# Side chains at the interface: a minibinder for a cobalamin B12-binding domain protein

Target, a cobalamin B12-binding domain protein from Thermodesulfobacteriota: MISENVYNNYLDHLLGGRRAQCARIVQELLDQEIAIKDLYSGLFQESLYETGRLWERNKISVAREHLVTAITEGLMNLVYPAMFGKEKNGKSAVVSCVPNEPHRVGAKMASDVFELHGWSVYFLGADTPIDDLLRFVERVKPDLVGLSCSAYFNFPNLILEIEALKAEFASLDIAVGGRVLAIENLDSINKYPNTMCIHSLPELEDMLQSSRFVVA

Starting minibinder, 65 residues: MTNEEIAEIVFEESKRKIRELGINSTEGVKKLIKKEISKFISPSDEEPFEEVFRKVMYSLFGFPG

Here is the predicted structure of the unmutated complex.
Amino acid sequence: MISENVYNNYLDHLLGGRRAQCARIVQELLDQEIAIKDLYSGLFQESLYETGRLWERNKISVAREHLVTAITEGLMNLVYPAMFGKEKNGKSAVVSCVPNEPHRVGAKMASDVFELHGWSVYFLGADTPIDDLLRFVERVKPDLVGLSCSAYFNFPNLILEIEALKAEFASLDIAVGGRVLAIENLDSINKYPNTMCIHSLPELEDMLQSSRFVVA
Amino acid sequence: MTNEEIAEIVFEESKRKIRELGINSTEGVKKLIKKEISKFISPSDEEPFEEVFRKVMYSLFGFPG
């Protein structure tokens, strides 16, 4: 668990753009053997949500929000080596943002949660065209494809990618995440077989621990 | 109308028009939202205009975009 004092100190440095101080706090938490999931949920995700709320309330600029996001992505890379020693479960995922998606940090967090649970992950980032995604999936043959869609205008691209994946890989498991799930009719997604809506990192963890994906 | 009520109306209209007009970029969405807000709040009323703008953007994106 991350104490309120540590969180508030971290948030203050983060909003102030003080990367080295944020990195020191993260490294200290790692040295104290914090559960990595608590670091992602209680520090990174919570501070990004608070930053978004501060922007919504006109307390910080767009530039400040972008700086916070960039610092957070860099700090996630600091944590990343702690995950590579984890025992692999033999499963793999391809994780991609839909085309033209302006924000990738949520998909990157989801990718790291997969790795915490022993998956091998191919995180393709934000700008993979549908045809390139299909060819990559055909070559890699993952157990699951994760699609991230946060910008409302991208919902048609999300549907096109789901349909394209289902047309070529009918039994492939697809997990969908992102802000769009809060504002669209989920029937448009739930009608596809083997396709799941994931609304949060805890819900992703629940899916990964289910009997469908647990290796004995 | 309160700014919260205006934001809800603008949010719903923006959702519909993004789909109807095929708007596919963050800048296009921003321009649309500002146009919709202007039906209720003058751009010269900077505080309430920005309040509604940020609330609608946050609802559609979760961040500034």

The binder's first two helices meet a largely hydrophobic patch formed by target Y152, F153 and I183. Its third helix and C-terminal loop extend toward target W55, V62 and H103, with the charged E56, E65 and R179 nearby.

However plausible they look, all structures and binding outcomes here are computed, not measured. Each round mutates the baseline, meaning the best design so far, and is compared with it.

## Round 1: R19E/Y58R

Binder R19, in helix 1, packs against and hydrogen-bonds to target Y152 and forms a salt bridge with E184. Binder Y58, in helix 3, rests on target G52 and E56, with a backbone hydrogen bond to R179.

The pair is predicted to weaken affinity and is dropped. The variant cannot be placed reliably on the target, though reversing a charge beside target E184 is a plausible cost.

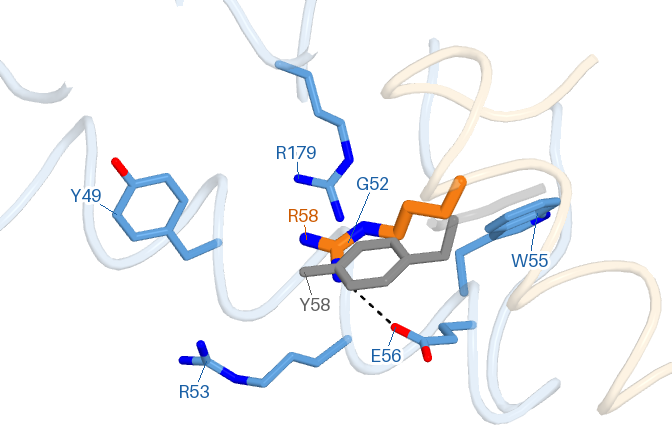
Y58R, with the old side chain in gray, the new one in orange, and target residues including G52, E56 and R179 in blue. Only one of the repeated predictions is pictured each time, with dashes for its possible hydrogen bonds; the text follows the consensus of the predictions, so the two can differ.

## Round 2: K55N/P64K

Binder K55, in helix 3, only grazes target E56. Binder P64, in the terminal loop, lies against target W55, V62 and E65.

This variant is expected to bind less well than the baseline, which stays. Its binding geometry is uncertain, but a flexible, charged lysine may be a poor substitute for a compact proline ring on nonpolar surface.

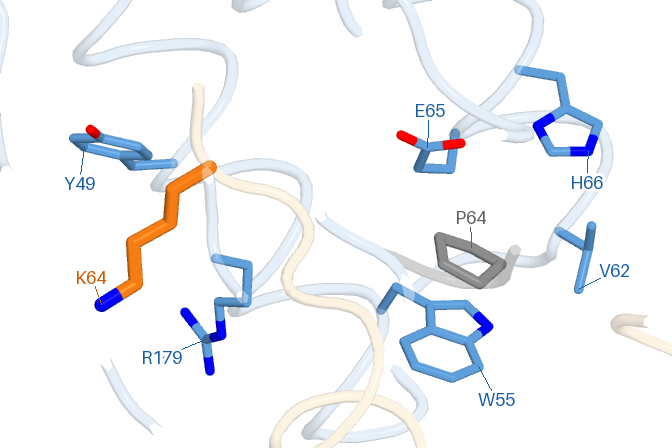
P64K, overlaid on the earlier design's pose, near target W55, V62, E65 and H66.

## Round 3: R19E/R54N

Binder R19 engages target Y152 and E184. Binder R54, in helix 3, lies along target W55, E56 and N58, hydrogen-bonding to N58 and the backbones of W55 and I60.

Predicted binding is weaker, so neither mutation is kept. No dependable pose emerges. Asparagine is probably too short to span arginine's partners, although R19E could also be responsible.

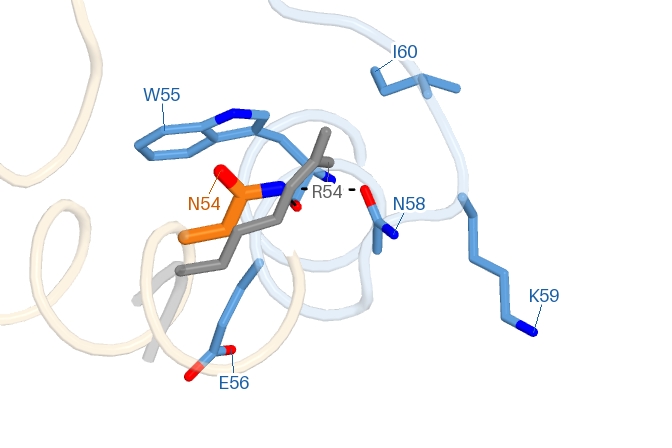
R54N beside target W55, E56, N58 and I60.

## Round 4: V29I/S59E

Binder V29, in helix 2, contacts target F153, while binder S59, in helix 3, skims target R179 and I183.

Together the mutations hinder modelled binding, and the starting design remains the baseline. There is no trustworthy arrangement of the complex to explain the loss.

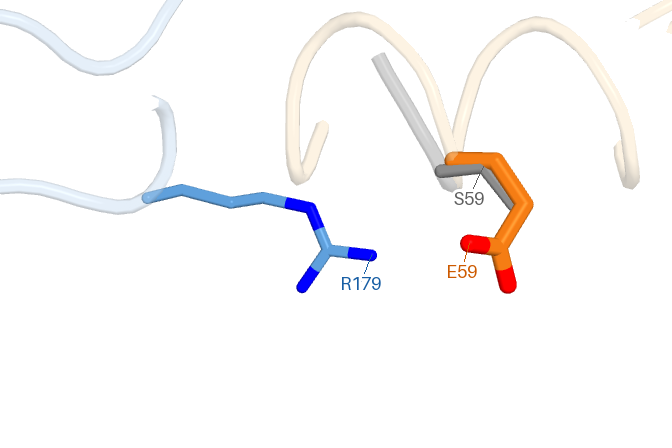
S59E near target R179.

## Round 5: S59R/F61I

Binder S59 sits at the fringe, by target R179 and I183. Binder F61, also in helix 3, presses against target P102, A151 and F153.

Predicted affinity improves greatly, and S59R/F61I becomes the baseline. Binder R59 remains peripheral, while I61 keeps target A151 and F153 and adds a backbone hydrogen bond to H103. Binder Y58 gains packing against target W55 and R179, and binder F63 gains a backbone hydrogen bond to target H103. The smaller isoleucine may let this whole segment settle closer, but the two mutations' contributions cannot be separated.

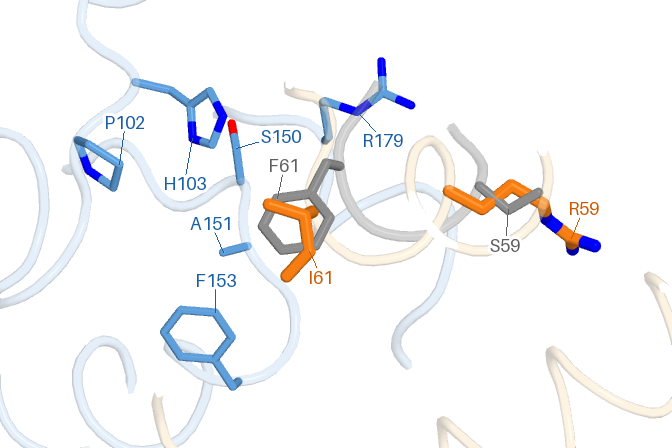
F61I and S59R with target P102, H103, A151, F153 and R179.

## Round 6: E50Q/F63V

Binder E50, in helix 3, brushes target N58. Binder F63, in the terminal loop, makes a backbone hydrogen bond to target H103.

The variant is expected to surpass the baseline in binding, and both mutations carry forward. Binder Q50 stays marginal, whereas V63 keeps the backbone bond and nestles against target W55, V62 and E65. A short, branched hydrophobe seems to suit this surface, though E50Q may contribute too.

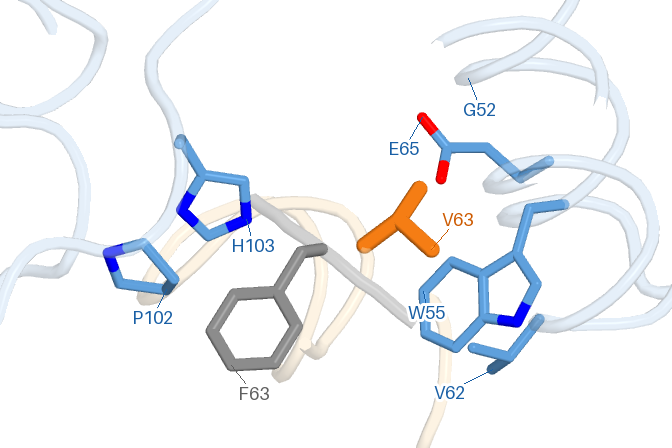
F63V among target W55, V62, E65 and H103.

## Round 7: Q50R/I61G

Binder Q50 scarcely reaches target N58, while binder I61 packs against target A151 and F153.

Computed binding is much weaker, and the baseline holds. Binder R50 now leans on target N58, but G61 makes only glancing contacts. Despite some new packing elsewhere, binder M57 loses target W55, and hydrogen bonds from binder N24 to target N100 and binder Y58 to target R179 disappear. Glycine probably leaves a cavity and may loosen the helix, which would spread the damage.

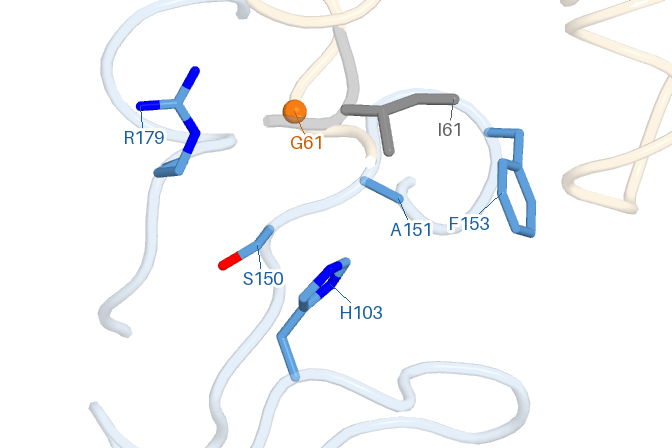
I61G near target H103, S150, A151 and F153.

## Round 8: K55A/Y58E

Binder K55 lightly contacts target E56. Binder Y58 covers target G52, W55, E56 and R179 and hydrogen-bonds to R179.

The pair is predicted to hinder binding and is set aside. Binder A55 remains marginal. Binder E58 forms a salt bridge with target R179, but loses packing on G52 and R179 and approaches the negatively charged E56. The new salt bridge probably fails to repay the repulsion and the missing ring.

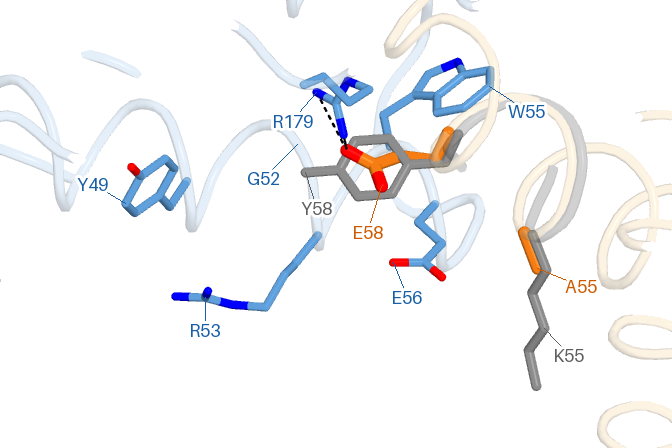
Y58E and K55A with target G52, W55, E56 and R179.

## Round 9: Y58R/V63S

Binder Y58 packs across target G52, W55, E56 and R179, and binder V63 meets target W55, V62 and E65.

Modelled affinity weakens, leaving the baseline in place. Binder R58 pairs with target E56 but sits near the positively charged R179, mirroring glutamate's problem: either charge finds both a partner and a repelling neighbor. Binder K55 gains packing on target E56, while binder S63 keeps target E65 and the H103 backbone bond but loses W55 and V62. Lost nonpolar contact may add to the cost.

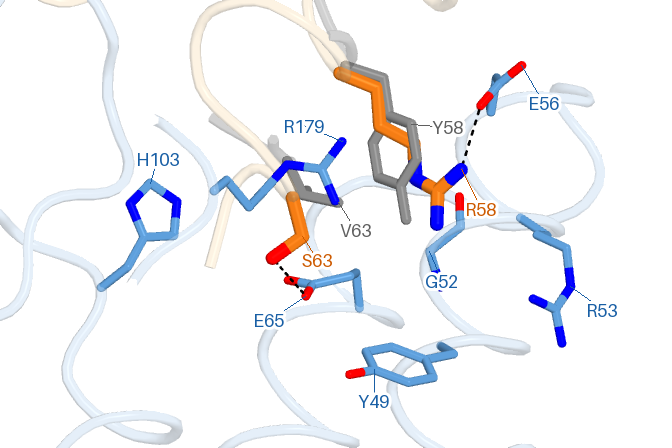
Y58R and V63S with target E56, E65, H103 and R179.

## Round 10: K15F/Y58W

Binder K15, in helix 1, lies against target Y152 and hydrogen-bonds to the backbone of I183. Binder Y58 contacts target G52, W55, E56 and R179.

Binding is expected to fall short of the baseline, so both mutations are dropped. Binder F15 packs against target Y152 and I183 but lacks lysine's hydrogen bond. Binder W58 reaches target Y49, yet loses W55 and the side-chain hydrogen bond to R179. Extra aromatic surface apparently does not replace those interactions.

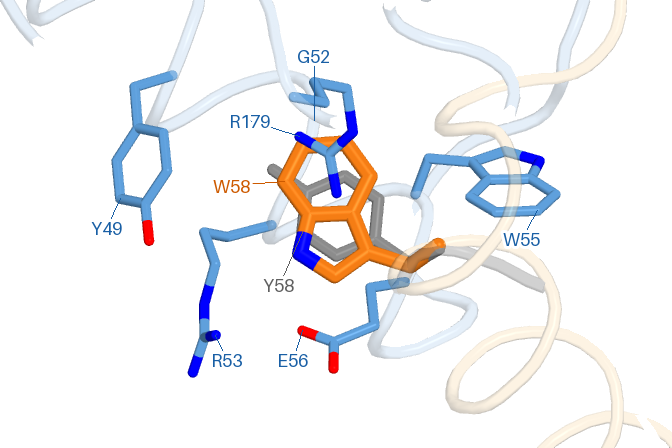
Y58W among target Y49, G52, W55, E56 and R179.

## Round 11: R54K/I61R

Binder R54 hydrogen-bonds to target N58 and the W55 and I60 backbones. Binder I61 rests on target A151 and F153.

The prediction is far weaker binding, and the baseline stands. Binder K54 retains the bond to target N58 but neither backbone bond, probably because lysine lacks arginine's broad array of donors. Binder R61 trades its predecessor's packing for target P102 and a backbone bond with A151, and its charge may suit this patch poorly. Although some packing appears elsewhere, binder M57 loses target W55, and binder Y58 loses its hydrogen bonds to target R179.

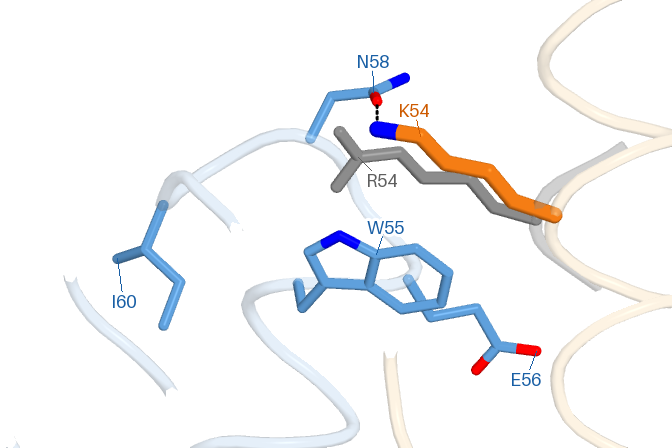
R54K beside target W55, E56, N58 and I60.

## Round 12: R19Q/V63G

Binder R19 hydrogen-bonds to target Y152 and pairs with E184. Binder V63 contacts target W55, V62 and E65, with a backbone bond to H103.

These mutations greatly hinder computed binding and are not kept. Binder Q19 hydrogen-bonds to both of arginine's partners but cannot form a salt bridge. Binder G63 hardly engages the target, and contacts rearrange elsewhere, with binder Y58 losing target W55 and binder I61 losing target A151. Removing valine plausibly unseats the loop.

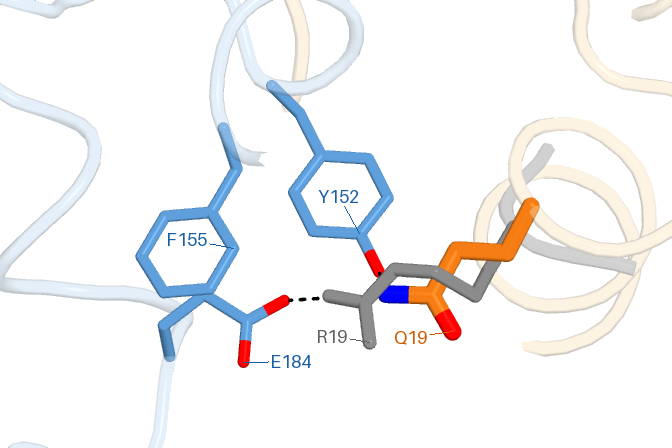
R19Q near target Y152, F155 and E184.

## Round 13: S25L/P64N

Binder S25, in a loop, just reaches target F153. Binder P64 sits on target W55 and V62, with a backbone hydrogen bond to H66.

Predicted affinity drops sharply, so the baseline is retained. The variant has no reliable placement. As in round 2, losing proline's packing and rigidity may matter, but its replacement again comes with a second mutation.

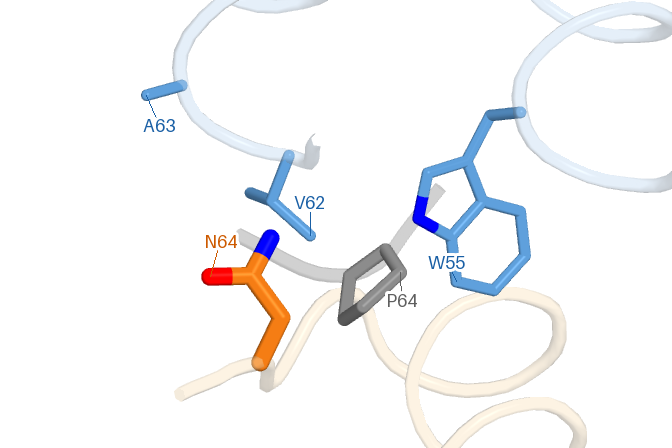
P64N, overlaid on the earlier design's pose, with target W55, V62 and A63.

## Round 14: L60Y/V63E

Binder L60, in helix 3, packs against target Y152, and their backbones share a hydrogen bond. Binder V63 lies against target W55, V62 and E65.

The variant is expected to bind far less well than the baseline and is discarded. Its pose is unresolved. Tyrosine might crowd target Y152, while glutamate would bring a negative charge to a partly nonpolar surface beside target E65.

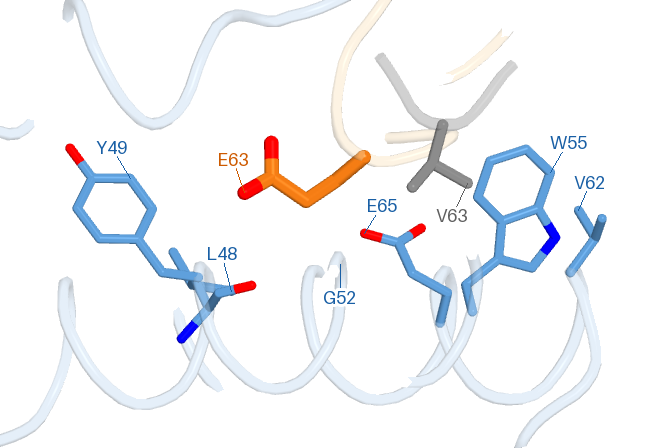
V63E among target Y49, W55, V62 and E65.

## Round 15: N24Y/R59E

Binder N24, in a loop, makes a backbone hydrogen bond to target N100. Binder R59 grazes target R179 and I183.

Modelled binding is weaker, and the baseline is unchanged. Binder Y24 keeps the backbone bond and adds packing on target F153 and P156, while binder E59 stays peripheral. These contacts do not explain the decline. Glutamate at binder position 59 also features in round 4, making it a suspect, though an unproven one.

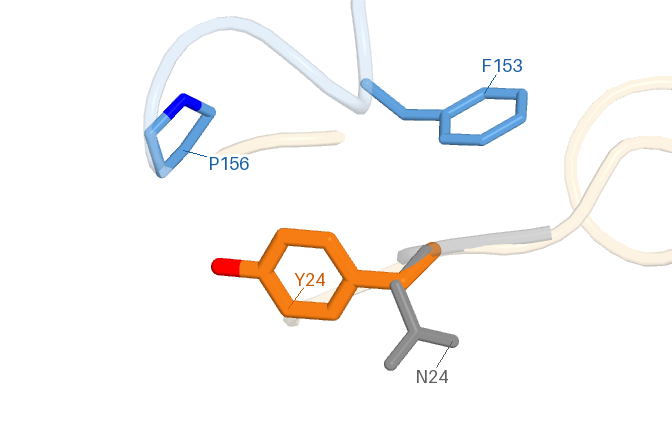
N24Y beside target F153 and P156.

## Round 16: Q50E/E51N

In helix 3, binder Q50 brushes target N58, and binder E51 has no lasting target contact. Q50E restores the starting residue.

The pair is predicted to help binding and becomes the baseline. Binder E50 and N51 both only skim target N58, and binder Y58 loses its side-chain hydrogen bond to target R179. The contacts offer no clear reason for the gain.

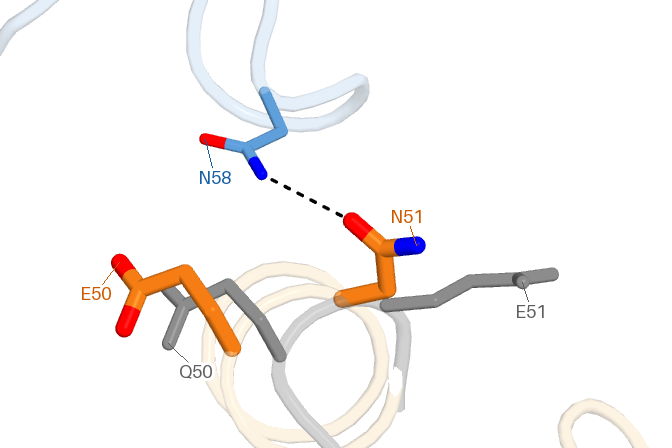
Q50E and E51N near target N58.

## The resulting design

The round 16 variant ranks best overall, with far better predicted binding than the start. It carries E51N/S59R/F61I/F63V, and its interface is modelled with confidence.

Final sequence: MTNEEIAEIVFEESKRKIRELGINSTEGVKKLIKKEISKFISPSDEEPFENVFRKVMYRLIGVPG

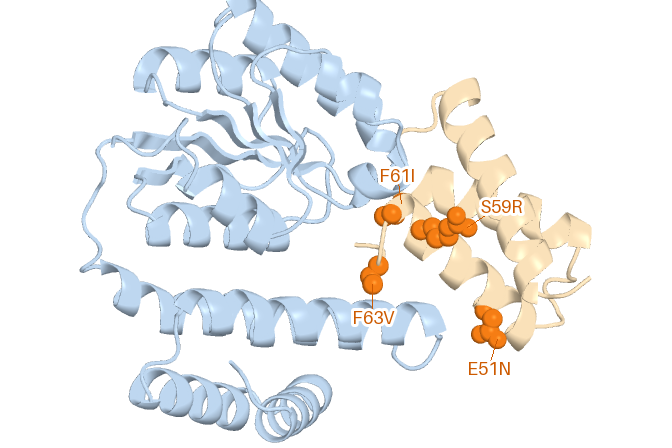
The final complex, with the target in pale blue, the binder in pale orange, and side chains that differ from the start as orange spheres.

## What this target wants from a binder

The predictions favor compact, branched hydrophobes at two binder positions: I61 against target A151 and F153, and V63 against target W55 and E65. Binder M57 and P64 also cover target W55, while binder F11, I18, V29 and L60 supply nonpolar surface for the patch of target Y152, F153 and I183.

The favored polar contacts use long, basic side chains. Binder R54 reaches target N58 and the W55 and I60 backbones, binder K15 reaches the target I183 backbone, and binder R19 pairs with target E184. Between the opposite charges of target E56 and R179, neutral tyrosine appears to suit binder position 58 best. Binder N51 and R59 accompany gains without an evident structural role.

Because the mutations come in pairs, preferences at single positions remain inferences. With that caution, the predictions favor avoiding glycine or charge at binder positions 61 and 63, serine at 63, charge or extra bulk at 58, glutamate at 59, and replacement of R19, R54 or P64.